# Side-chain changes in a nanobody designed against bacterial thioredoxin

The nanobody covers a surface of bacterial thioredoxin made of a helix near the N-terminus, the adjoining β-sheet, part of a second helix and nearby loops. Aromatic and aliphatic side chains lie there among charged ones.

Target sequence: MTNEGEKEFPKSFNRLIKESDKPVLVDFFATWCKPCNAVSPTIKKLAKEYKGRILTIKIDIDVKRHVQSRYHVISVPTIMLFWKGEELLRISGAQSYEHYKEQIELHLPKE

Starting nanobody: EVQLVESGGGLVQAGGSLRLSCVASGITLGDNATAWYRQPPGNERDWVATIYPGLRDYADSVKGRFTVSRDNAKNTLYLQMNSLEPEDTATYYCWDYLHLIWGQGTLVTVSS

Backbone model:
Amino acid sequence: MTNEGEKEFPKSFNRLIKESDKPVLVDFFATWCKPCNAVSPTIKKLAKEYKGRILTIKIDIDVKRHVQSRYHVISVPTIMLFWKGEELLRISGAQSYEHYKEQIELHLPKE
Amino acid sequence: EVQLVESGGGLVQAGGSLRLSCVASGITLGDNATAWYRQPPGNERDWVATIYPGLRDYADSVKGRFTVSRDNAKNTLYLQMNSLEPEDTATYYCWDYLHLIWGQGTLVTVSS
Repeated sequence: MTNEGEKEFPKSFNRLIKESDKPVLVDFFATWCKPCNAVSPTIKKLAKEYKGRILTIKIDIDVKRHVQSRYHVISVPTIMLFWKGEELLRISGAQSYEHYKEQIELHLPKE
Repeated sequence: EVQLVESGGGLVQAGGSLRLSCVASGITLGDNATAWYRQPPGNERDWVATIYPGLRDYADSVKGRFTVSRDNAKNTLYLQMNSLEPEDTATYYCWDYLHLIWGQGTLVTVSS
């Protein structure tokens, strides 16, 4: 399923990653992925906890294929943290809330 | 219950303006990435505009004519559409990138 707007959104996403005034946490998922569905509540819990400090976005790799390709997402779920255009963290697979939080805290930019 | 409800669509002459609204309930839009998409008759949904905290971005075809904004007190996303063209005819949807939900859409018809 593709459309003309799909190509323009990858540019918008790339701009966000480079220009956001907050670190960006991205949950790459697919609708057919049972582990993705299982971890989704955990990702939403983290998003609420980091409200105001981290911008959290979920990206369906089957819909946003140019984004998936550009950031080399080869499996789902993949959780990535970006800041100032740089990938700070990449976690493959569904993990516990405690694991995600520990890794985010380790890699979150210092003030 | 989580919902997004679009409104403000209608019939307008080319060159005219409309403001669309998307009211969220059951979720809070304020710190999220939220967007407008549109589906022209017989076509797939196209990205129109996204608002992020501190950043707004637009598809090239609407840049300079459309403005996305958000009123966090009202939990509402807006799309101001100026200088409308017949090619802007579509059902317009709002989307939330964290909660992954669509509204029901609001139809905009631009007559020549």

Residues are numbered sequentially along each chain, without an antibody numbering scheme. All structures, and all gains, losses and neutral effects, are computed rather than measured. Each trial changes two nanobody residues in the reference, the best design so far, which is initially the starting nanobody.

Trial 1. Y52N with Y58F, both in CDR2, ranks worse. Y52 hydrogen-bonds to target S12 and packs against target L16, whereas the smaller asparagine keeps only the L16 contact. Position 58 merely grazes target E8 as tyrosine and has no stable partner as phenylalanine. The missing hydrogen bond is a plausible cause, although framework contacts with target N3 and G5 also disappear.

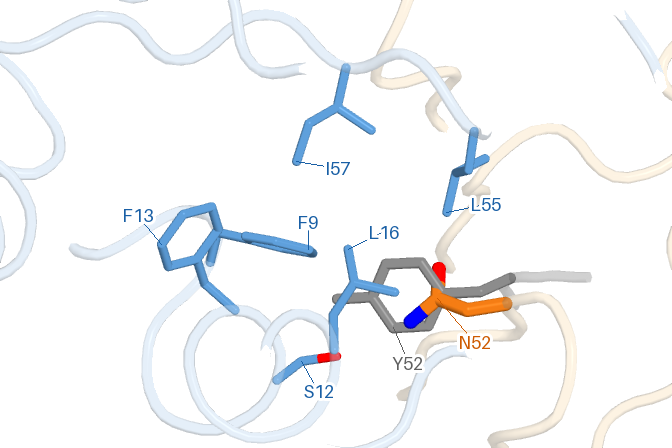
Y52N near target S12, L16 and I57, with the old side chain gray, the new one orange and target residues blue. Throughout, dashed lines are the polar contacts of just the one model drawn; the discussion ignores those that don't recur across predictions.

Trial 2. D57W in CDR2 with Y97F in CDR3 is expected to reduce affinity sharply, and the variant cannot be placed reliably on the target. In the reference, D57 hydrogen-bonds to target S12 and forms a salt bridge with target R15, a charge pairing that tryptophan cannot supply. Y97 rests on target F9 and I57, and loses only its hydroxyl. Either change could be responsible.

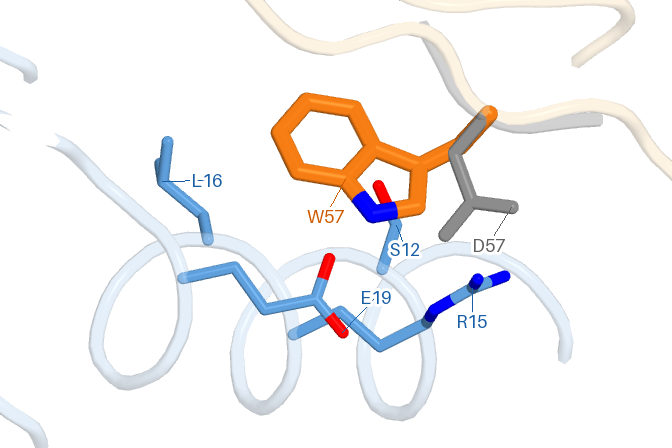
D57W beside target S12, R15, L16 and E19.

Trial 3. T28E in CDR1 with L98W in CDR3 ranks far worse, leaving the binding mode uncertain. T28 lies at the edge of the interface, just reaching target K51. L98 sits against target A47, T56 and K58, between helix and sheet, where an indole ring may be too bulky.

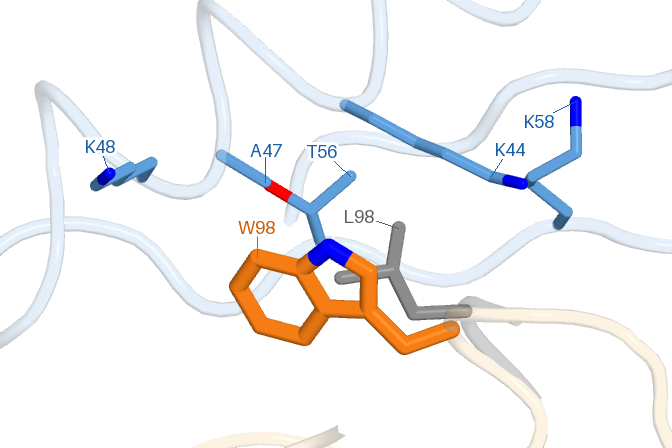
L98W, laid onto the reference pose, among target K44, A47, T56 and K58.

Trial 4. Combining A33S in CDR1 with P53V in CDR2 gives a large predicted loss of affinity and no dependable model of the complex. A33 brushes target L55 and I57, and P53 packs against target L55. Serine brings a polar group toward these nonpolar residues, while valine removes proline's restraint on the loop. Either might unsettle the fit.

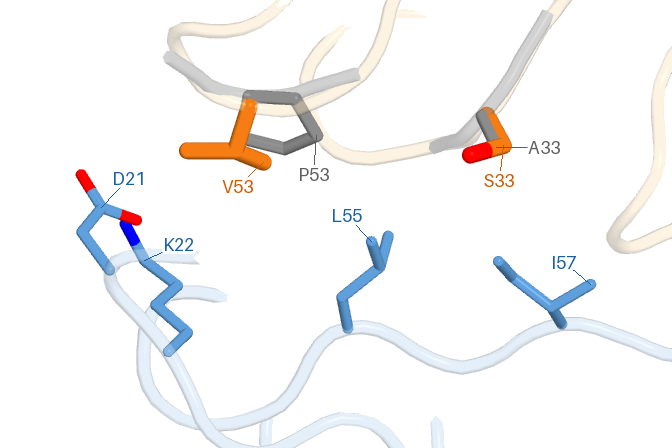
P53V and A33S, laid onto the reference pose, near target D21, L55 and I57.

Trial 5. The CDR3 pair Y97F and L98Y ranks far worse, with no well-defined placement. Besides its ring contacts, Y97 makes a backbone-to-backbone hydrogen bond with target K58, so this part of the loop lies close against the sheet. As in trial 3, an aromatic ring at 98 may crowd that approach, but Y97F also featured in the loss in trial 2.

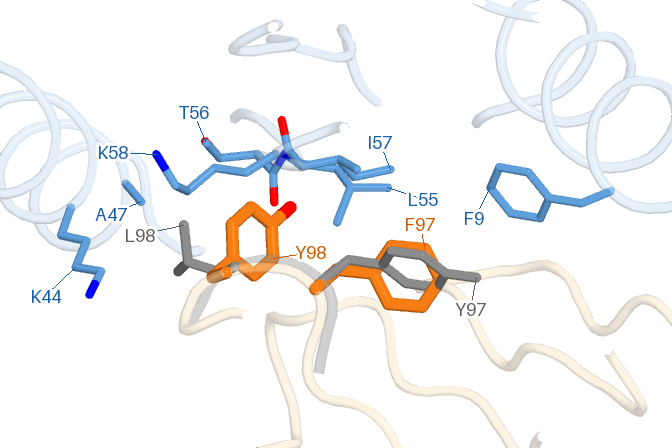
L98Y and Y97F, laid onto the reference pose, against target F9, A47, T56, I57 and K58.

Trial 6. Y58F with Y97E is expected to reduce affinity greatly, and the modelled complex becomes unreliable. Nanobody Y58 has little contact to lose. Glutamate at 97 is the likelier cause, since it offers a charge in place of a ring to the hydrophobic target residues F9 and I57.

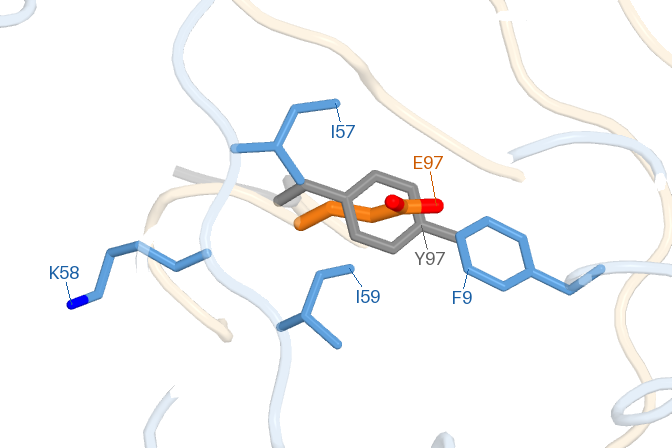
Y97E, laid onto the reference pose, near target F9, I57, K58 and I59.

Trial 7. The adjacent CDR2 changes L55Y and R56D rank far worse and yield no trustworthy pose. Nanobody L55 packs against target R15 and L16, and R56 only skirts R15. Aspartate would seem to suit a neighbouring arginine, so the larger ring at 55 may be the difficulty, though the changes are not tested separately.

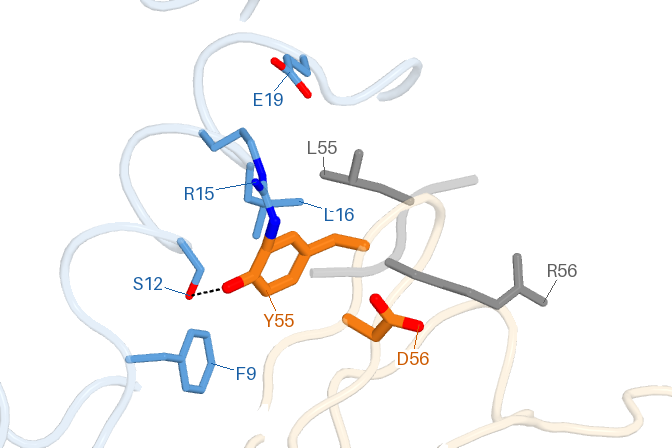
L55Y and R56D alongside target S12, R15, L16 and E19.

Trial 8. With T28D in CDR1 and T50F in CDR2, the design ranks worse. D28 gains a salt bridge to target K51, but F50 makes only glancing contact with target F9 and S12. Meanwhile, framework residues Y37, R45 and W47 lose contacts with target K64, N3 and F9, respectively. The added ring may displace the framework, at a cost the peripheral salt bridge does not repay.

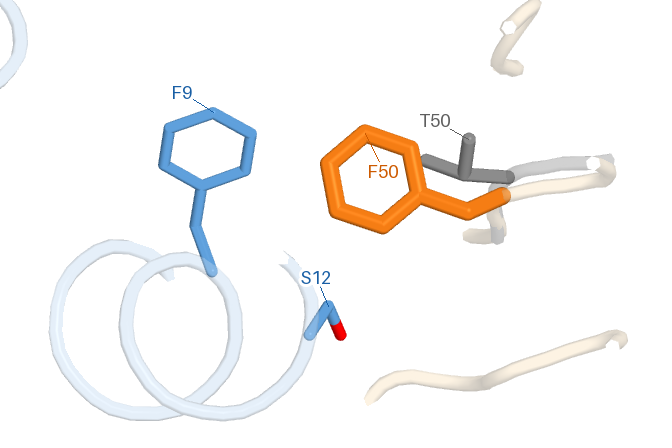
T50F next to target F9 and S12.

Trial 9. A steep fall in affinity is predicted for Y52F with Y97R, whose position on the target is unresolved. Phenylalanine at 52 lacks the hydroxyl needed for a side-chain hydrogen bond to target S12. Arginine at 97 would put a charge against target F9 and I57. Both changes thus disturb existing interactions.

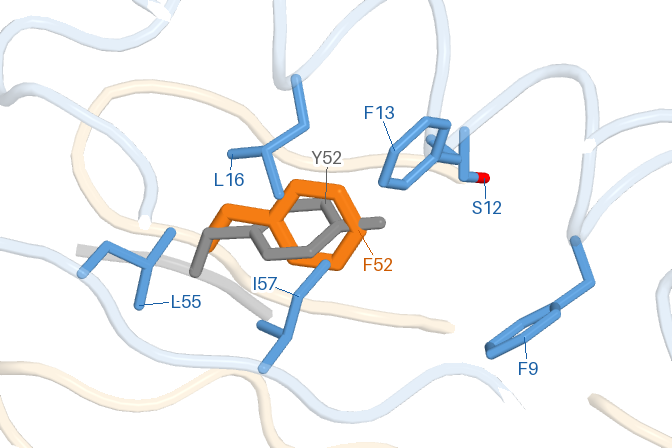
Y52F near target F9, S12, L16 and I57.

Trial 10. G54S in CDR2 with H99E in CDR3 is expected to enhance affinity, and the variant becomes the reference. G54 has no stable contact, whereas serine reaches target D21 and hydrogen-bonds to it. E99 keeps the histidine's packing against target K44 and adds a salt bridge. Each change supplies a polar partner for a charged target residue, and both may contribute.

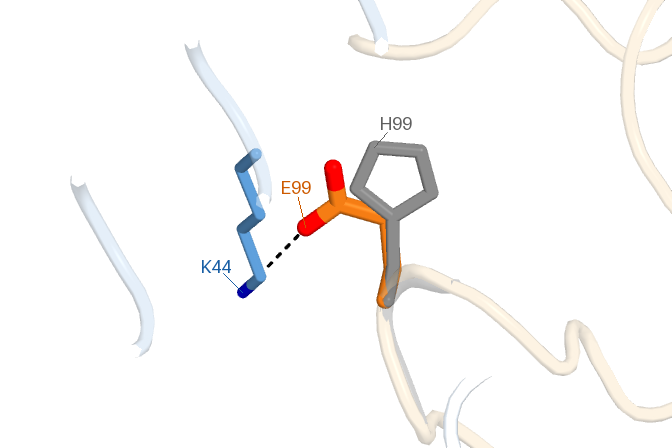
H99E beside target K44.

Trial 11. Y52W with P replacing L100 in CDR3 (L100P) ranks better, and both changes are carried forward. W52 retains the hydrogen bond to target S12 and the packing on L16 and I57, and extends to target F9 and F13. An indole offers a broader face as well as a hydrogen-bond donor, which fits the poorer results with asparagine and phenylalanine. P100 touches target F29 and K58, as leucine does, and may stiffen the loop. Elsewhere, framework W47 gains a backbone hydrogen bond to target E6, while CDR1 loses contacts with target K51 and I57.

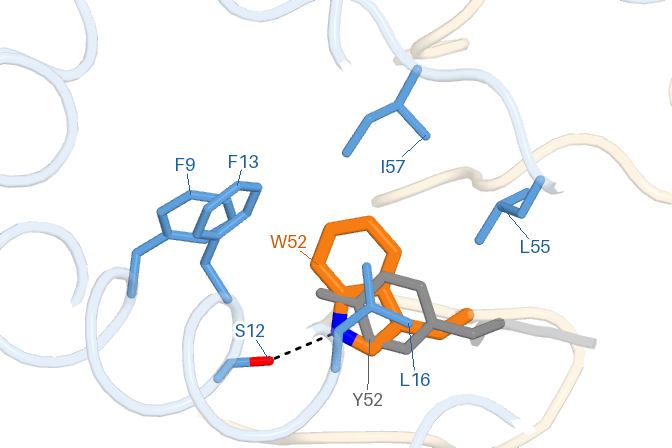
Y52W among target F9, S12, F13, L16 and I57.

Trial 12. L29F in CDR1 with R56T in CDR2 is expected to enhance affinity, making this the new reference. Neither new side chain contacts the target steadily, so the contacts do not explain the gain. Removing a positive charge near target R15 is one possibility.

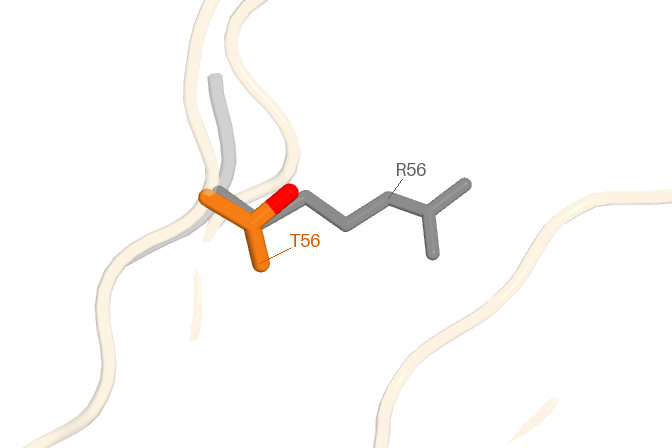
R56T, with no target residue close enough to be drawn.

Trial 13. P53G with L55K, both in CDR2, ranks worse. Glycine gives up the packing against target L55. Lysine leaves target R15 and L16 and hydrogen-bonds to the backbone of target E19. W52 also shifts, losing target F9 and picking up S20 and L55, which suggests that the loop sits differently once these nonpolar contacts are gone.

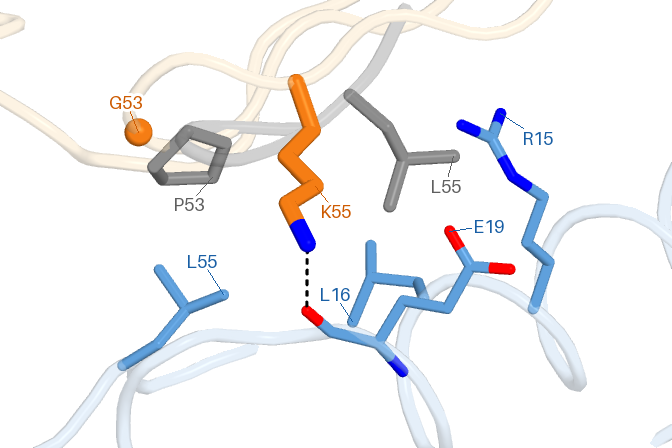
L55K and P53G near target R15, L16, E19 and L55.

Trial 14. Pairing L55K with P100D is expected to reduce affinity substantially. K55 now forms a salt bridge with target E19, but it loses L16 and lies close to the like-charged R15. D100 still touches target F29 and K58, although a carboxylate is probably a poor neighbour for the phenylalanine ring.

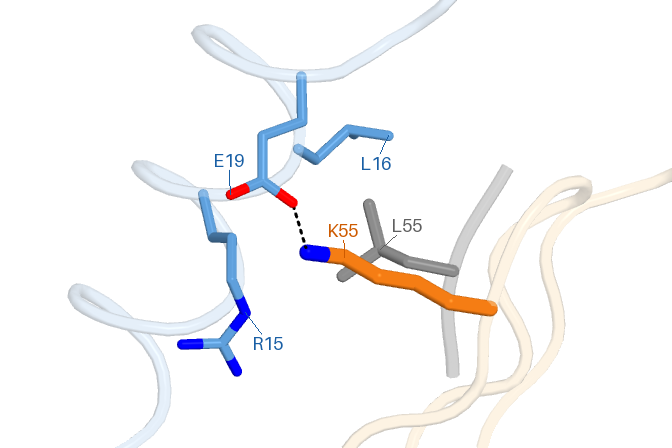
L55K with target R15, L16 and E19.

Trial 15. L55I with Y97P ranks far worse, and no convincing complex emerges. Isoleucine stays hydrophobic but presents a different shape to target R15 and L16. Proline is the more drastic change: it removes the aromatic ring from target F9 and I57 and constrains the backbone that pairs with target K58.

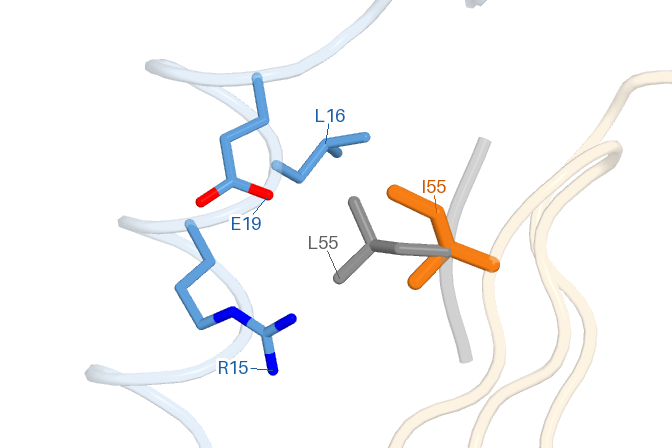
L55I, laid onto the reference pose, near target R15, L16 and E19.

Trial 16. For D57S with P100I, predicted affinity drops markedly. S57 preserves the hydrogen bond to target S12 but loses the salt bridge with R15. I100 keeps proline's contacts with target F29 and K58. The lost charge is the clearest explanation, though a more flexible CDR3 may add to it.

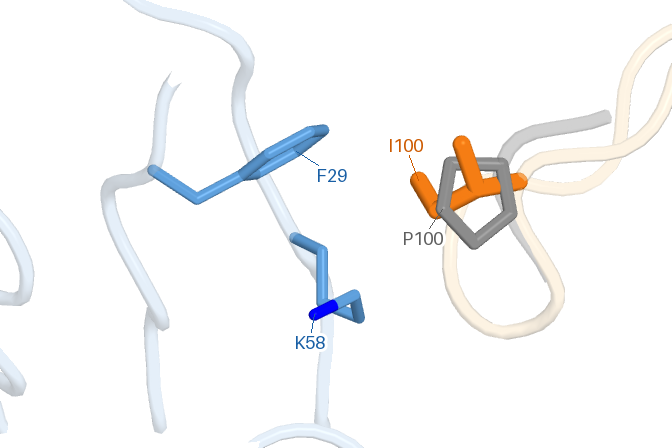
P100I against target F29 and K58.

Trial 17. L55Q with D57N ranks far worse. Glutamine only skims target R15, L16 and E19, and framework contacts with the target's N-terminus thin out. N57, like serine, holds the hydrogen bond to target S12 without the salt bridge. Together, these two trials suggest that the S12 bond cannot substitute for a negative charge facing R15.

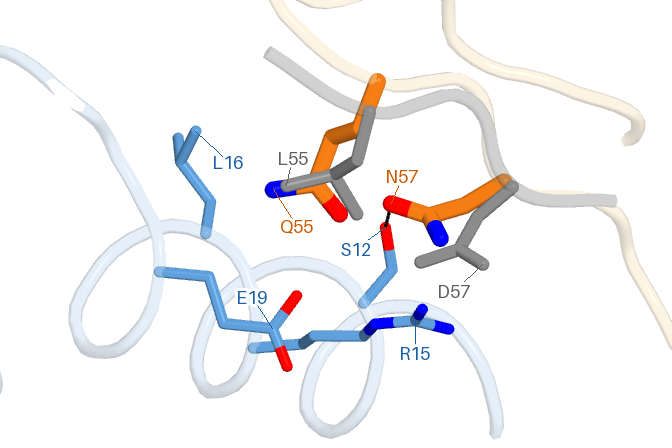
D57N and L55Q alongside target S12, R15, L16 and E19.

The best design overall is that of trial 12, carrying L29F, Y52W, G54S, R56T, H99E and L100P. It ranks far better than the starting nanobody, and its interface is predicted with confidence.

Final nanobody: EVQLVESGGGLVQAGGSLRLSCVASGITFGDNATAWYRQPPGNERDWVATIWPSLTDYADSVKGRFTVSRDNAKNTLYLQMNSLEPEDTATYYCWDYLEPIWGQGTLVTVSS

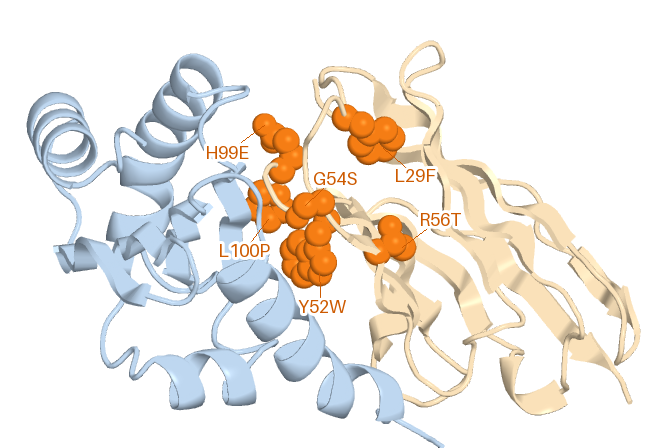
The final complex, with the target pale blue, the nanobody pale orange and side chains that differ from the start as orange spheres.

Because all changes come in pairs, preferences at single positions are inferences. The predictions favor aromatic cover for the target's hydrophobic patch around F9, F13, L16 and I57. Nanobody W52 provides this while hydrogen-bonding to target S12, joined by framework W47 and by Y97, whose backbone pairs with target K58. Compact nonpolar side chains suit the margins: proline at nanobody positions 53 and 100, and leucine at 55 and 98. Acidic residues are favored at 57 and 99, opposite target R15 and K44. Serine at 54 may help near target D21, although that contact is not evident in the final model.

The predictions argue against replacing Y97, neutralizing D57, or removing the ring or hydrogen-bond donor at 52. They also disfavor aromatic bulk at 50, 55 or 98 and polar side chains at 55. A new salt bridge at the rim is not expected to help when established packing is lost with it.